Researcher: Which surface of the target does this nanobody cover? The target is a VOC family protein from Pseudoalteromonas, possibly one domain of it.

Target sequence: MSNPFHLSLVVPELRLSEEFYVNFLGCKKGRDTGKWIDIIFFGHQLTLHQETETMKAQSIDHFGVILEKAEWLSIIQKVEVDTLPFVLPPNEKTNDDNSESGKFIINDPAGNLIEFKFYKKSPLIIVS

Starting nanobody: QVQLQESGGGLVEAGGSLRLSCLGSGLISDYLLIGWFRQAPGKEREFVASIWIRNGKTNYADSVKGRFTISRDNAKNTVYLQMSSLKPEDTAVYYCAGFHKIPHLVWGQGTQVTVSS

Folding the sequences together gives this model.
Amino acid sequence: MSNPFHLSLVVPELRLSEEFYVNFLGCKKGRDTGKWIDIIFFGHQLTLHQETETMKAQSIDHFGVILEKAEWLSIIQKVEVDTLPFVLPPNEKTNDDNSESGKFIINDPAGNLIEFKFYKKSPLIIVS
Amino acid sequence: QVQLQESGGGLVEAGGSLRLSCLGSGLISDYLLIGWFRQAPGKEREFVASIWIRNGKTNYADSVKGRFTISRDNAKNTVYLQMSSLKPEDTAVYYCAGFHKIPHLVWGQGTQVTVSS
């Protein structure tokens, strides 16, 4: 395994955010100190901190993960069964090379935007 | 404005029972999950129990497991916390809070529970 990504978020109510990531999205929890917890977010470390008078949330645009299509679809099913609104409804497209991709966006309890994507053919990031 | 409102607090003897209610100005079916929290004087707010509104799945803090039961009644638009075998250390202001599906955290104003020895 290469180096996993780390993201830290400050949230207004830690235990409600925990319920979403662990029980709704199916992530596993790592360490839990009561003031912050680690979520194993699809192989990456997402640390959630309880908001305090001295620790306030910073705004980020969004974060997310690229999944296999089957898992991408399974999350859509969870969102639809519980009638959670999409911020961006699932959409699929055929890319210029005839490969397929898709994305959708939902909120977590704190209002953070989470983008879930799939690529049938992984994009090339660097060409020489 | 959307709010949650607690009721049912009061004074109760140790070993007694009390039921708290959490009623929303909107439908509770518009929530993904609703929970109960409590705060004793001079202490940090702590989690008590939560319920996933659609499927009724519950979680409890270890300190209340086996004594407290969270439930929902969609027809009455209410989430309940049934407290039994109450102890003086359960004395606190109890709050309900929820994750609304149009995402924001909603808190109630709190209801006092006092358990006398």

Modeller: It covers two helical stretches of the target, around Glu19 and Asp82, and nearby loops bearing Pro12 and Pro109. All structures here are model-generated, and all binding effects are predicted from them, not measured. Numbering is sequential along each chain, with no antibody scheme, and mutations are always in the binder.

Researcher: The first round is L33P+S50L+G98D. Leu33 in CDR1 rests on target Leu16 and Glu19, Ser50 in CDR2 hydrogen-bonds to that glutamate, and Gly98 in CDR3 grazes that leucine. True or false: recognition would be impaired?

Modeller: True, predicted recognition is severely impaired. No reliable pose emerges, so contacts cannot explain it, though leucine could not keep the serine's hydrogen bond.

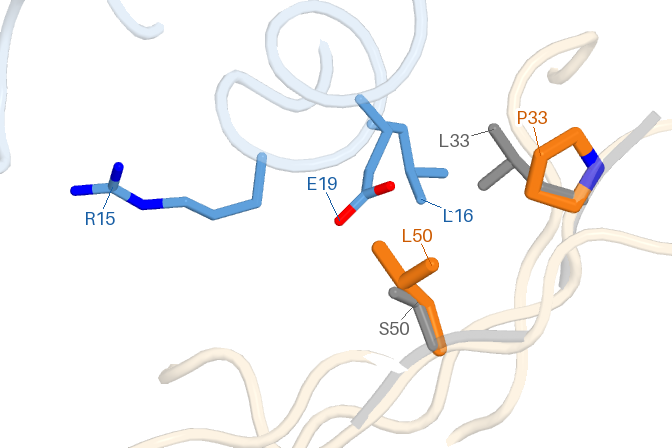
L33P and S50L overlaid on the earlier pose near target Arg15, Leu16 and Glu19, with old side chains gray, new ones orange and target residues blue. Only one of the repeated predictions is pictured each time, with dashes for its possible hydrogen bonds; the discussion ignores those that don't recur across predictions.

Researcher: In CDR3, Lys101 hydrogen-bonds to target Thr83 and the Asp82 backbone, while binder Leu105 lies against target Pro12. Weaker or stronger with K101Y+L105Y?

Modeller: Much weaker, in the prediction. The binder cannot be placed with confidence. Two bulky rings may be hard to accommodate, but neither can be singled out.

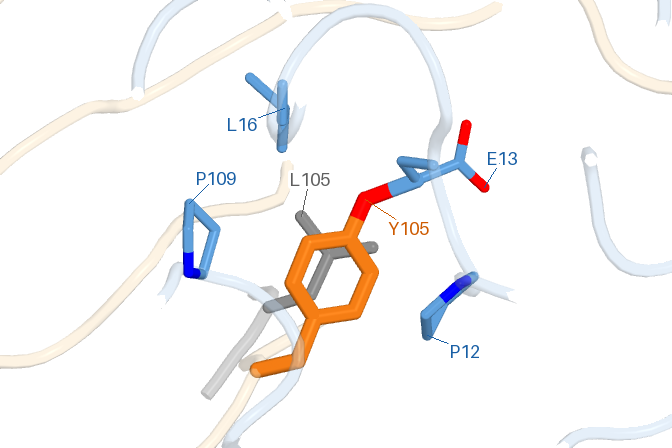
L105Y beside target Pro12, Glu13, Leu16 and Pro109.

Researcher: F99L+L105K changes that same leucine and CDR3's Phe99, which touches target Phe20, Asp108 and Pro109. Would it bind better or worse?

Modeller: Far worse than the starting design, as modelled. Leu99 reaches only target Pro109, and the lysine finds no lasting partner. Lost hydrophobic packing is the likely cost.

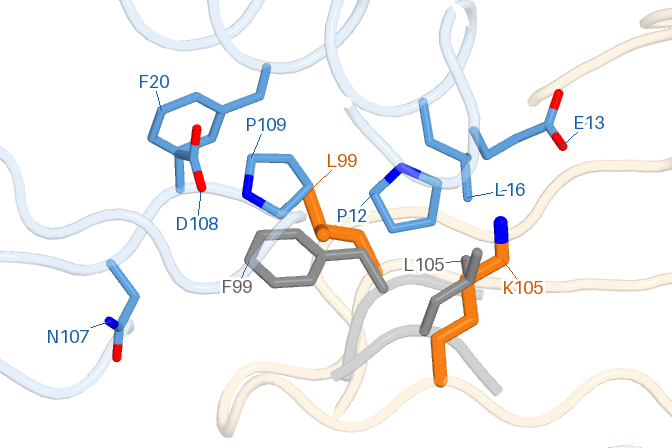
F99L and L105K with target Pro12, Phe20, Asp108 and Pro109.

Researcher: W52R+F99W replaces that phenylalanine and CDR2's Trp52, which sits against target Glu19 and Phe24. How would you characterise its impact on the bound state?

Modeller: The computed bound state is destabilised. Arg52 touches target Phe24, bonds to the Asn23 backbone and pairs with Asp82. Trp99 adds target Leu84, while binder Lys101 leaves target Pro85. Perhaps the new polar contacts do not repay the loss of a ring at 52.

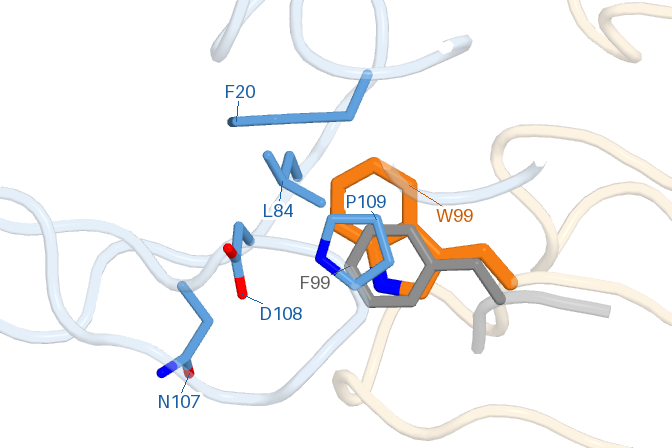
F99W among target Phe20, Leu84, Asp108 and Pro109.

Researcher: W52F+K101D changes that tryptophan and the lysine lying along target Asp82, Thr83 and Pro85. Does it enhance binding?

Modeller: Yes, it enhances predicted binding and becomes the working design. Phe52 meets target Glu19, Asn23 and Phe24, while the aspartate has no stable contact. The pose shifts: binder Arg54 now hydrogen-bonds to target Thr83 and the Asp82 backbone, though binder Arg45 loses its salt bridge to target Glu13. The smaller ring may let the binder settle differently, with Arg54 taking over the lysine's bonds, but neither mutation is isolated.

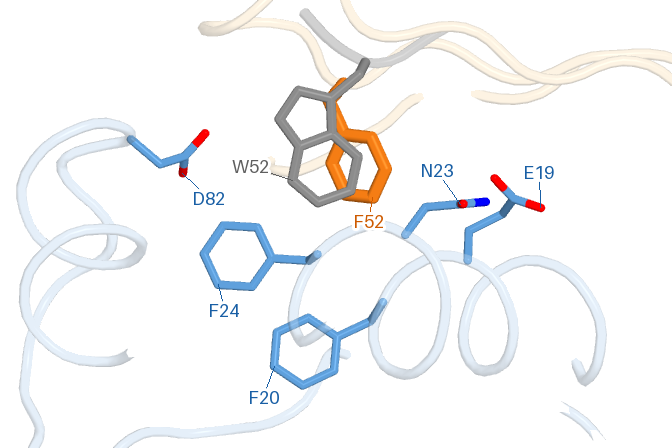
W52F beside target Glu19, Asn23 and Phe24.

Researcher: Now CDR1's Leu32 touches target Phe20, and binder Leu105 touches target Pro12 and Glu13. True or false: L32T+L105F would impair recognition?

Modeller: True, recognition is expected to fall below the working design's. Thr32 contacts target Leu84 instead, and Phe105 adds target Leu16. Leaving the target's Phe20 ring may outweigh that gain.

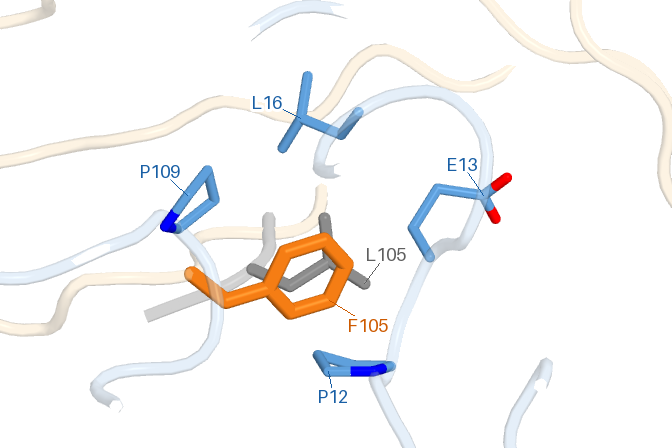
L105F near target Pro12, Glu13 and Leu16.

Researcher: Binder Ser50 bonds to target Glu19, and CDR3's Ala97 just brushes target Leu16. Weaker or stronger with S50N+A97D?

Modeller: Predicted binding is far weaker. With no dependable pose, I can only suggest that asparagine crowds the serine's site, or that a charge is unwelcome beside the target leucine.

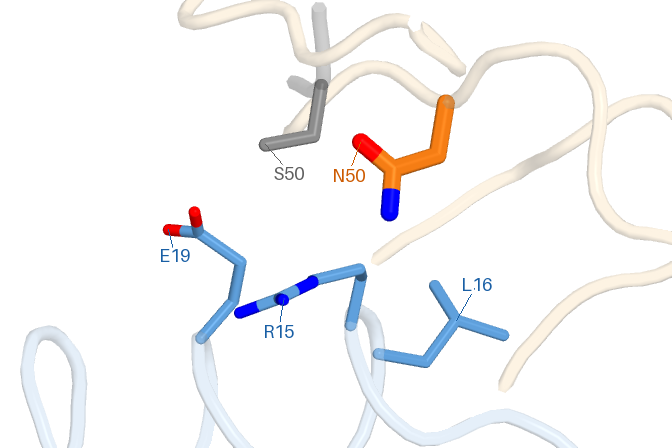
S50N with target Arg15, Leu16 and Glu19.

Researcher: Next is R54S+I102T+L105M. CDR2's Arg54 forms a salt bridge with target Asp82, CDR3's Ile102 covers target Asn107 through Pro109, and binder Leu105 meets target Pro12 and Glu13. Better or worse?

Modeller: Far worse than the working design, by prediction. Ser54 hydrogen-bonds to target Asp82 without the charge pairing, and the threonine makes no lasting contact. Met105 adds target Leu16 and Pro109, apparently too little to compensate.

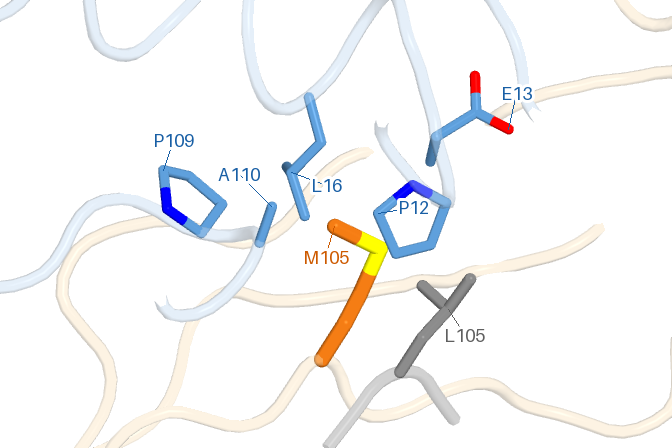
L105M among target Pro12, Glu13, Leu16 and Pro109.

Researcher: G98N+L105A enlarges the glycine skimming target Leu16 and shortens the leucine on target Pro12 and Glu13. What happens to the bound state?

Modeller: It is predicted to be greatly destabilised, and no trustworthy pose results. Crowding at 98 or lost packing at 105 is plausible, but unconfirmed by contacts.

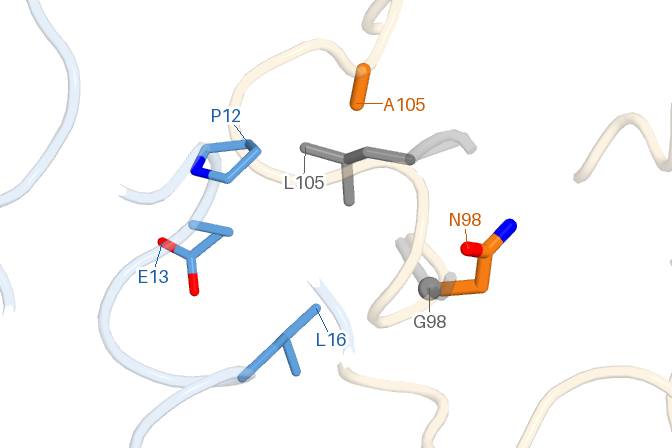
G98N and L105A overlaid on the earlier pose near target Pro12, Glu13 and Leu16.

Researcher: Binder Leu32 rests on target Phe20, and binder Phe52 on target Glu19, Asn23 and Phe24. Does L32M+F52Y enhance binding?

Modeller: No, it sharply reduces modelled binding. Met32 touches target Phe20 and Phe24, while Tyr52 exchanges the ring's packing for hydrogen bonds to target Glu19. Satisfying the hydroxyl may pull the ring from its seat, though methionine could also contribute.

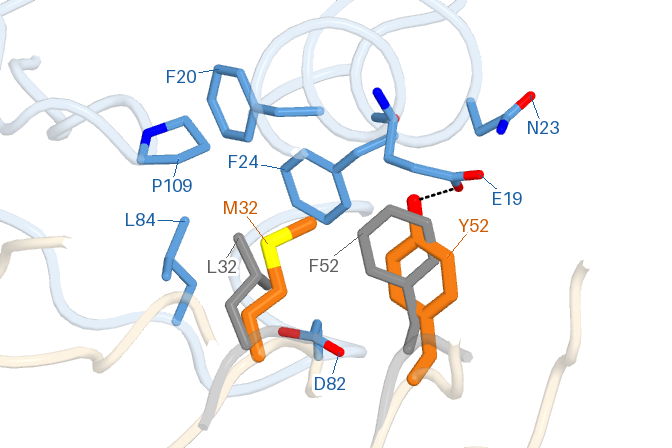
F52Y and L32M beside target Glu19, Phe20, Asn23 and Phe24.

Researcher: CDR2's Lys57 bonds to the target's Asn23 backbone, and binder Phe99 currently covers target Pro12, Leu16 and Pro109. True or false: K57Y+F99N would impair recognition?

Modeller: True, and the predicted loss is large. Tyr57 leans on target Asn23 without the hydrogen bond. Asn99 keeps only target Pro109, bonding to its backbone. A small polar group probably covers this hydrophobic patch poorly.

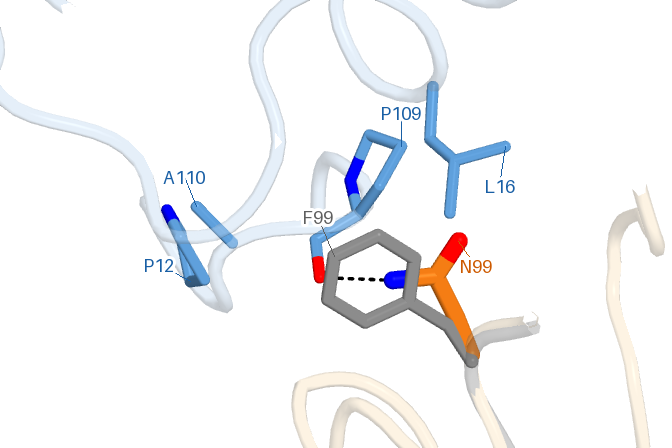
F99N near target Pro12, Leu16 and Pro109.

Researcher: R54Y+L105I replaces the arginine holding target Asp82 and Thr83, and the leucine against target Pro12 and Glu13. Weaker or stronger?

Modeller: Much weaker, as computed. There is no credible pose to interpret, although tyrosine lacks the charge needed for the salt bridge.

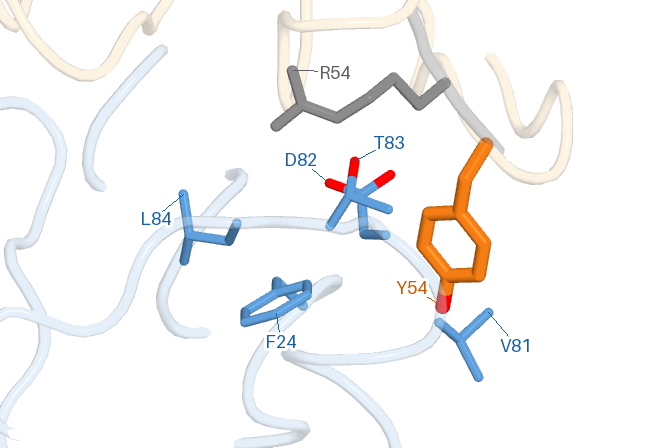
R54Y with target Val81, Asp82 and Thr83.

Researcher: S50K+K57N+I102V changes the residues touching, respectively, target Glu19, Asn23 and the stretch from Asn107 to Pro109. Would it bind better or worse?

Modeller: It is expected to bind far worse, and its placement is uncertain. Lysine might seem a good partner for target Glu19, but could be too long for the serine's space. The three effects cannot be separated.

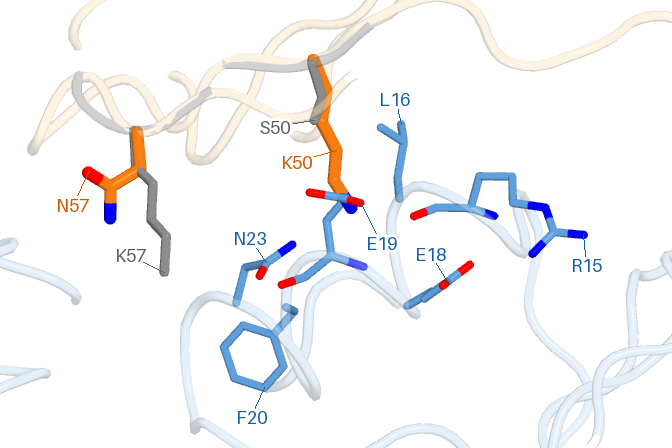
S50K and K57N overlaid on the earlier pose near target Arg15, Glu19 and Asn23.

Researcher: Consider F52W+N55T+P103S. Binder Phe52 meets target Glu19, Asn23 and Phe24, CDR2's Asn55 grazes target Asp82, and CDR3's Pro103 touches target Ala110 and Gly111. How does the bound state respond?

Modeller: The modelled bound state is strongly destabilised. Trp52 bonds to target Glu19 and touches Phe20 and Phe24. Thr55 presses on target Asp82, the serine has no steady partner, and binder Arg54 loses its salt bridge. That indirect loss may be part of the cost.

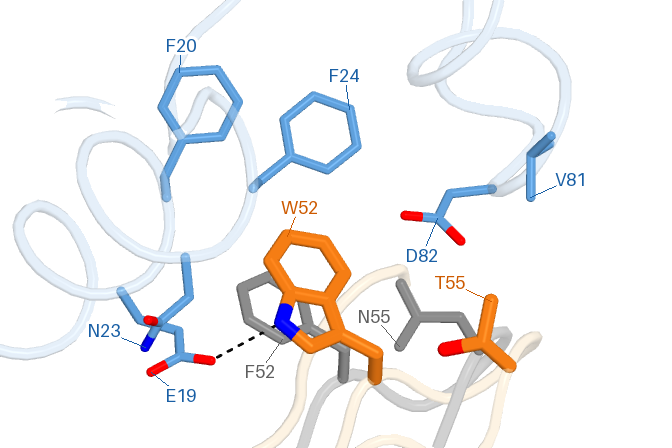
F52W and N55T beside target Glu19, Phe20, Phe24 and Asp82.

Researcher: In CDR3, Asp101 and His104 have no lasting contacts, while Pro103 lies on target Ala110 and Gly111. Does D101K+P103R+H104G enhance binding?

Modeller: Yes, predicted binding improves, and this becomes the working design. The restored Lys101 bonds to target Thr83 and the Asp82 backbone, and lies along Thr83, Leu84 and Pro85. Binder Arg103 holds nothing steadily, and Gly104 only skims target Pro109. The pose shifts again: binder Arg45 regains its salt bridge to target Glu13, while binder Arg54 gives up its hydrogen bonds. Replacing proline and adding glycine may loosen the loop so the lysine can settle, but the gain belongs to the whole set.

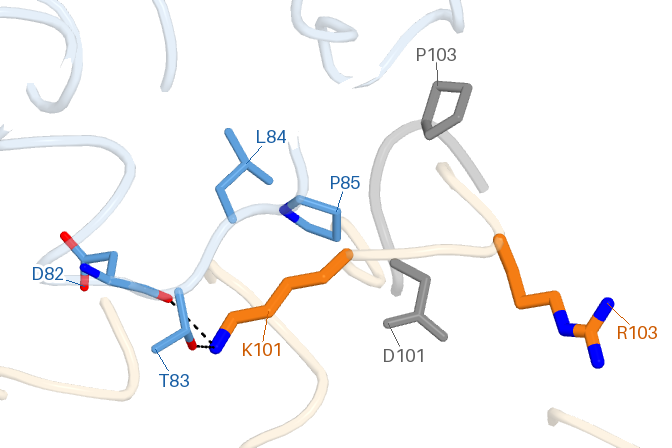
D101K and P103R, with the old binder overlaid on the new pose, and target Asp82, Thr83, Leu84 and Pro85.

Researcher: Here binder Ser50 bonds to target Glu19, binder Arg54 pairs with target Asp82, and binder Phe99 covers target Phe20, Leu84, Asp108 and Pro109. True or false: S50D+R54Y+F99Y would impair recognition?

Modeller: True, predicted recognition drops steeply. Asp50 puts a negative charge beside target Glu19, and Tyr54 keeps its packing but loses the salt bridge. Tyr99 adds hydrogen bonds to the target backbone at Asn107 and Asp108. Poorer charge matching probably outweighs them.

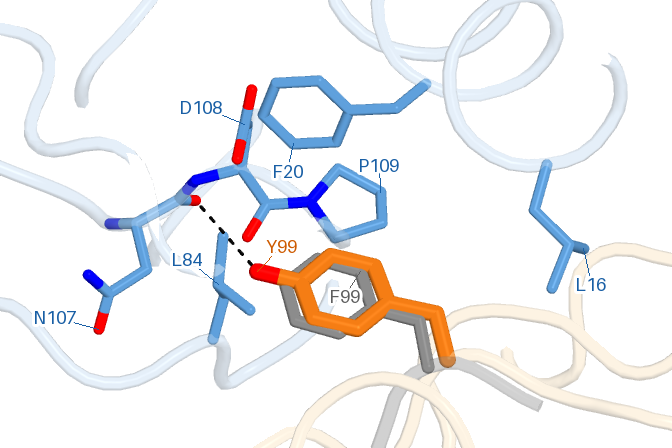
F99Y among target Phe20, Leu84, Asn107, Asp108 and Pro109.

Researcher: Which design comes out best overall?

Modeller: The one carrying W52F+P103R+H104G, with position 101 back at lysine. It is predicted to bind far better than the start, with a confidently modelled interface.

Final sequence: QVQLQESGGGLVEAGGSLRLSCLGSGLISDYLLIGWFRQAPGKEREFVASIFIRNGKTNYADSVKGRFTISRDNAKNTVYLQMSSLKPEDTAVYYCAGFHKIRGLVWGQGTQVTVSS

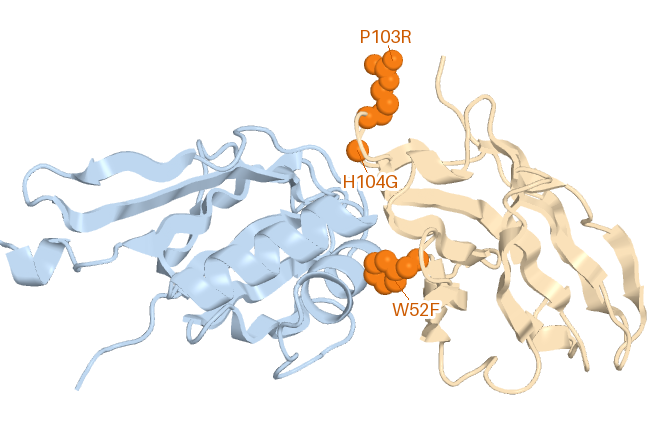
The final complex, with the target pale blue, the binder pale orange and side chains that differ from the start as orange spheres.

Researcher: What does this target want from a binder?

Modeller: The predictions favor hydrophobic packing combined with partners for the target's acidic residues, though mutations always come in groups, so each preference is an inference. For packing, they favor phenylalanine at 52 against target Glu19, Asn23 and Phe24, and at 99 against target Phe20, Leu84 and Pro109, supported by binder leucines at 32, 33 and 105.

For polar contacts, they favor small, neutral Ser50 and Asn59 facing target Glu19, Arg54 paired with target Asp82, and framework Arg45 paired with target Glu13. In CDR3, Lys101 reaching target Thr83 fares best alongside Arg103 and Gly104.

They disfavor bulk or charge at 50, larger polar residues at 97 and 98, a smaller side chain at 99, and losing the positive charge at 54. Extra hydrogen bonds appear to be a poor trade when they cost ring packing or the salt bridge to target Asp82.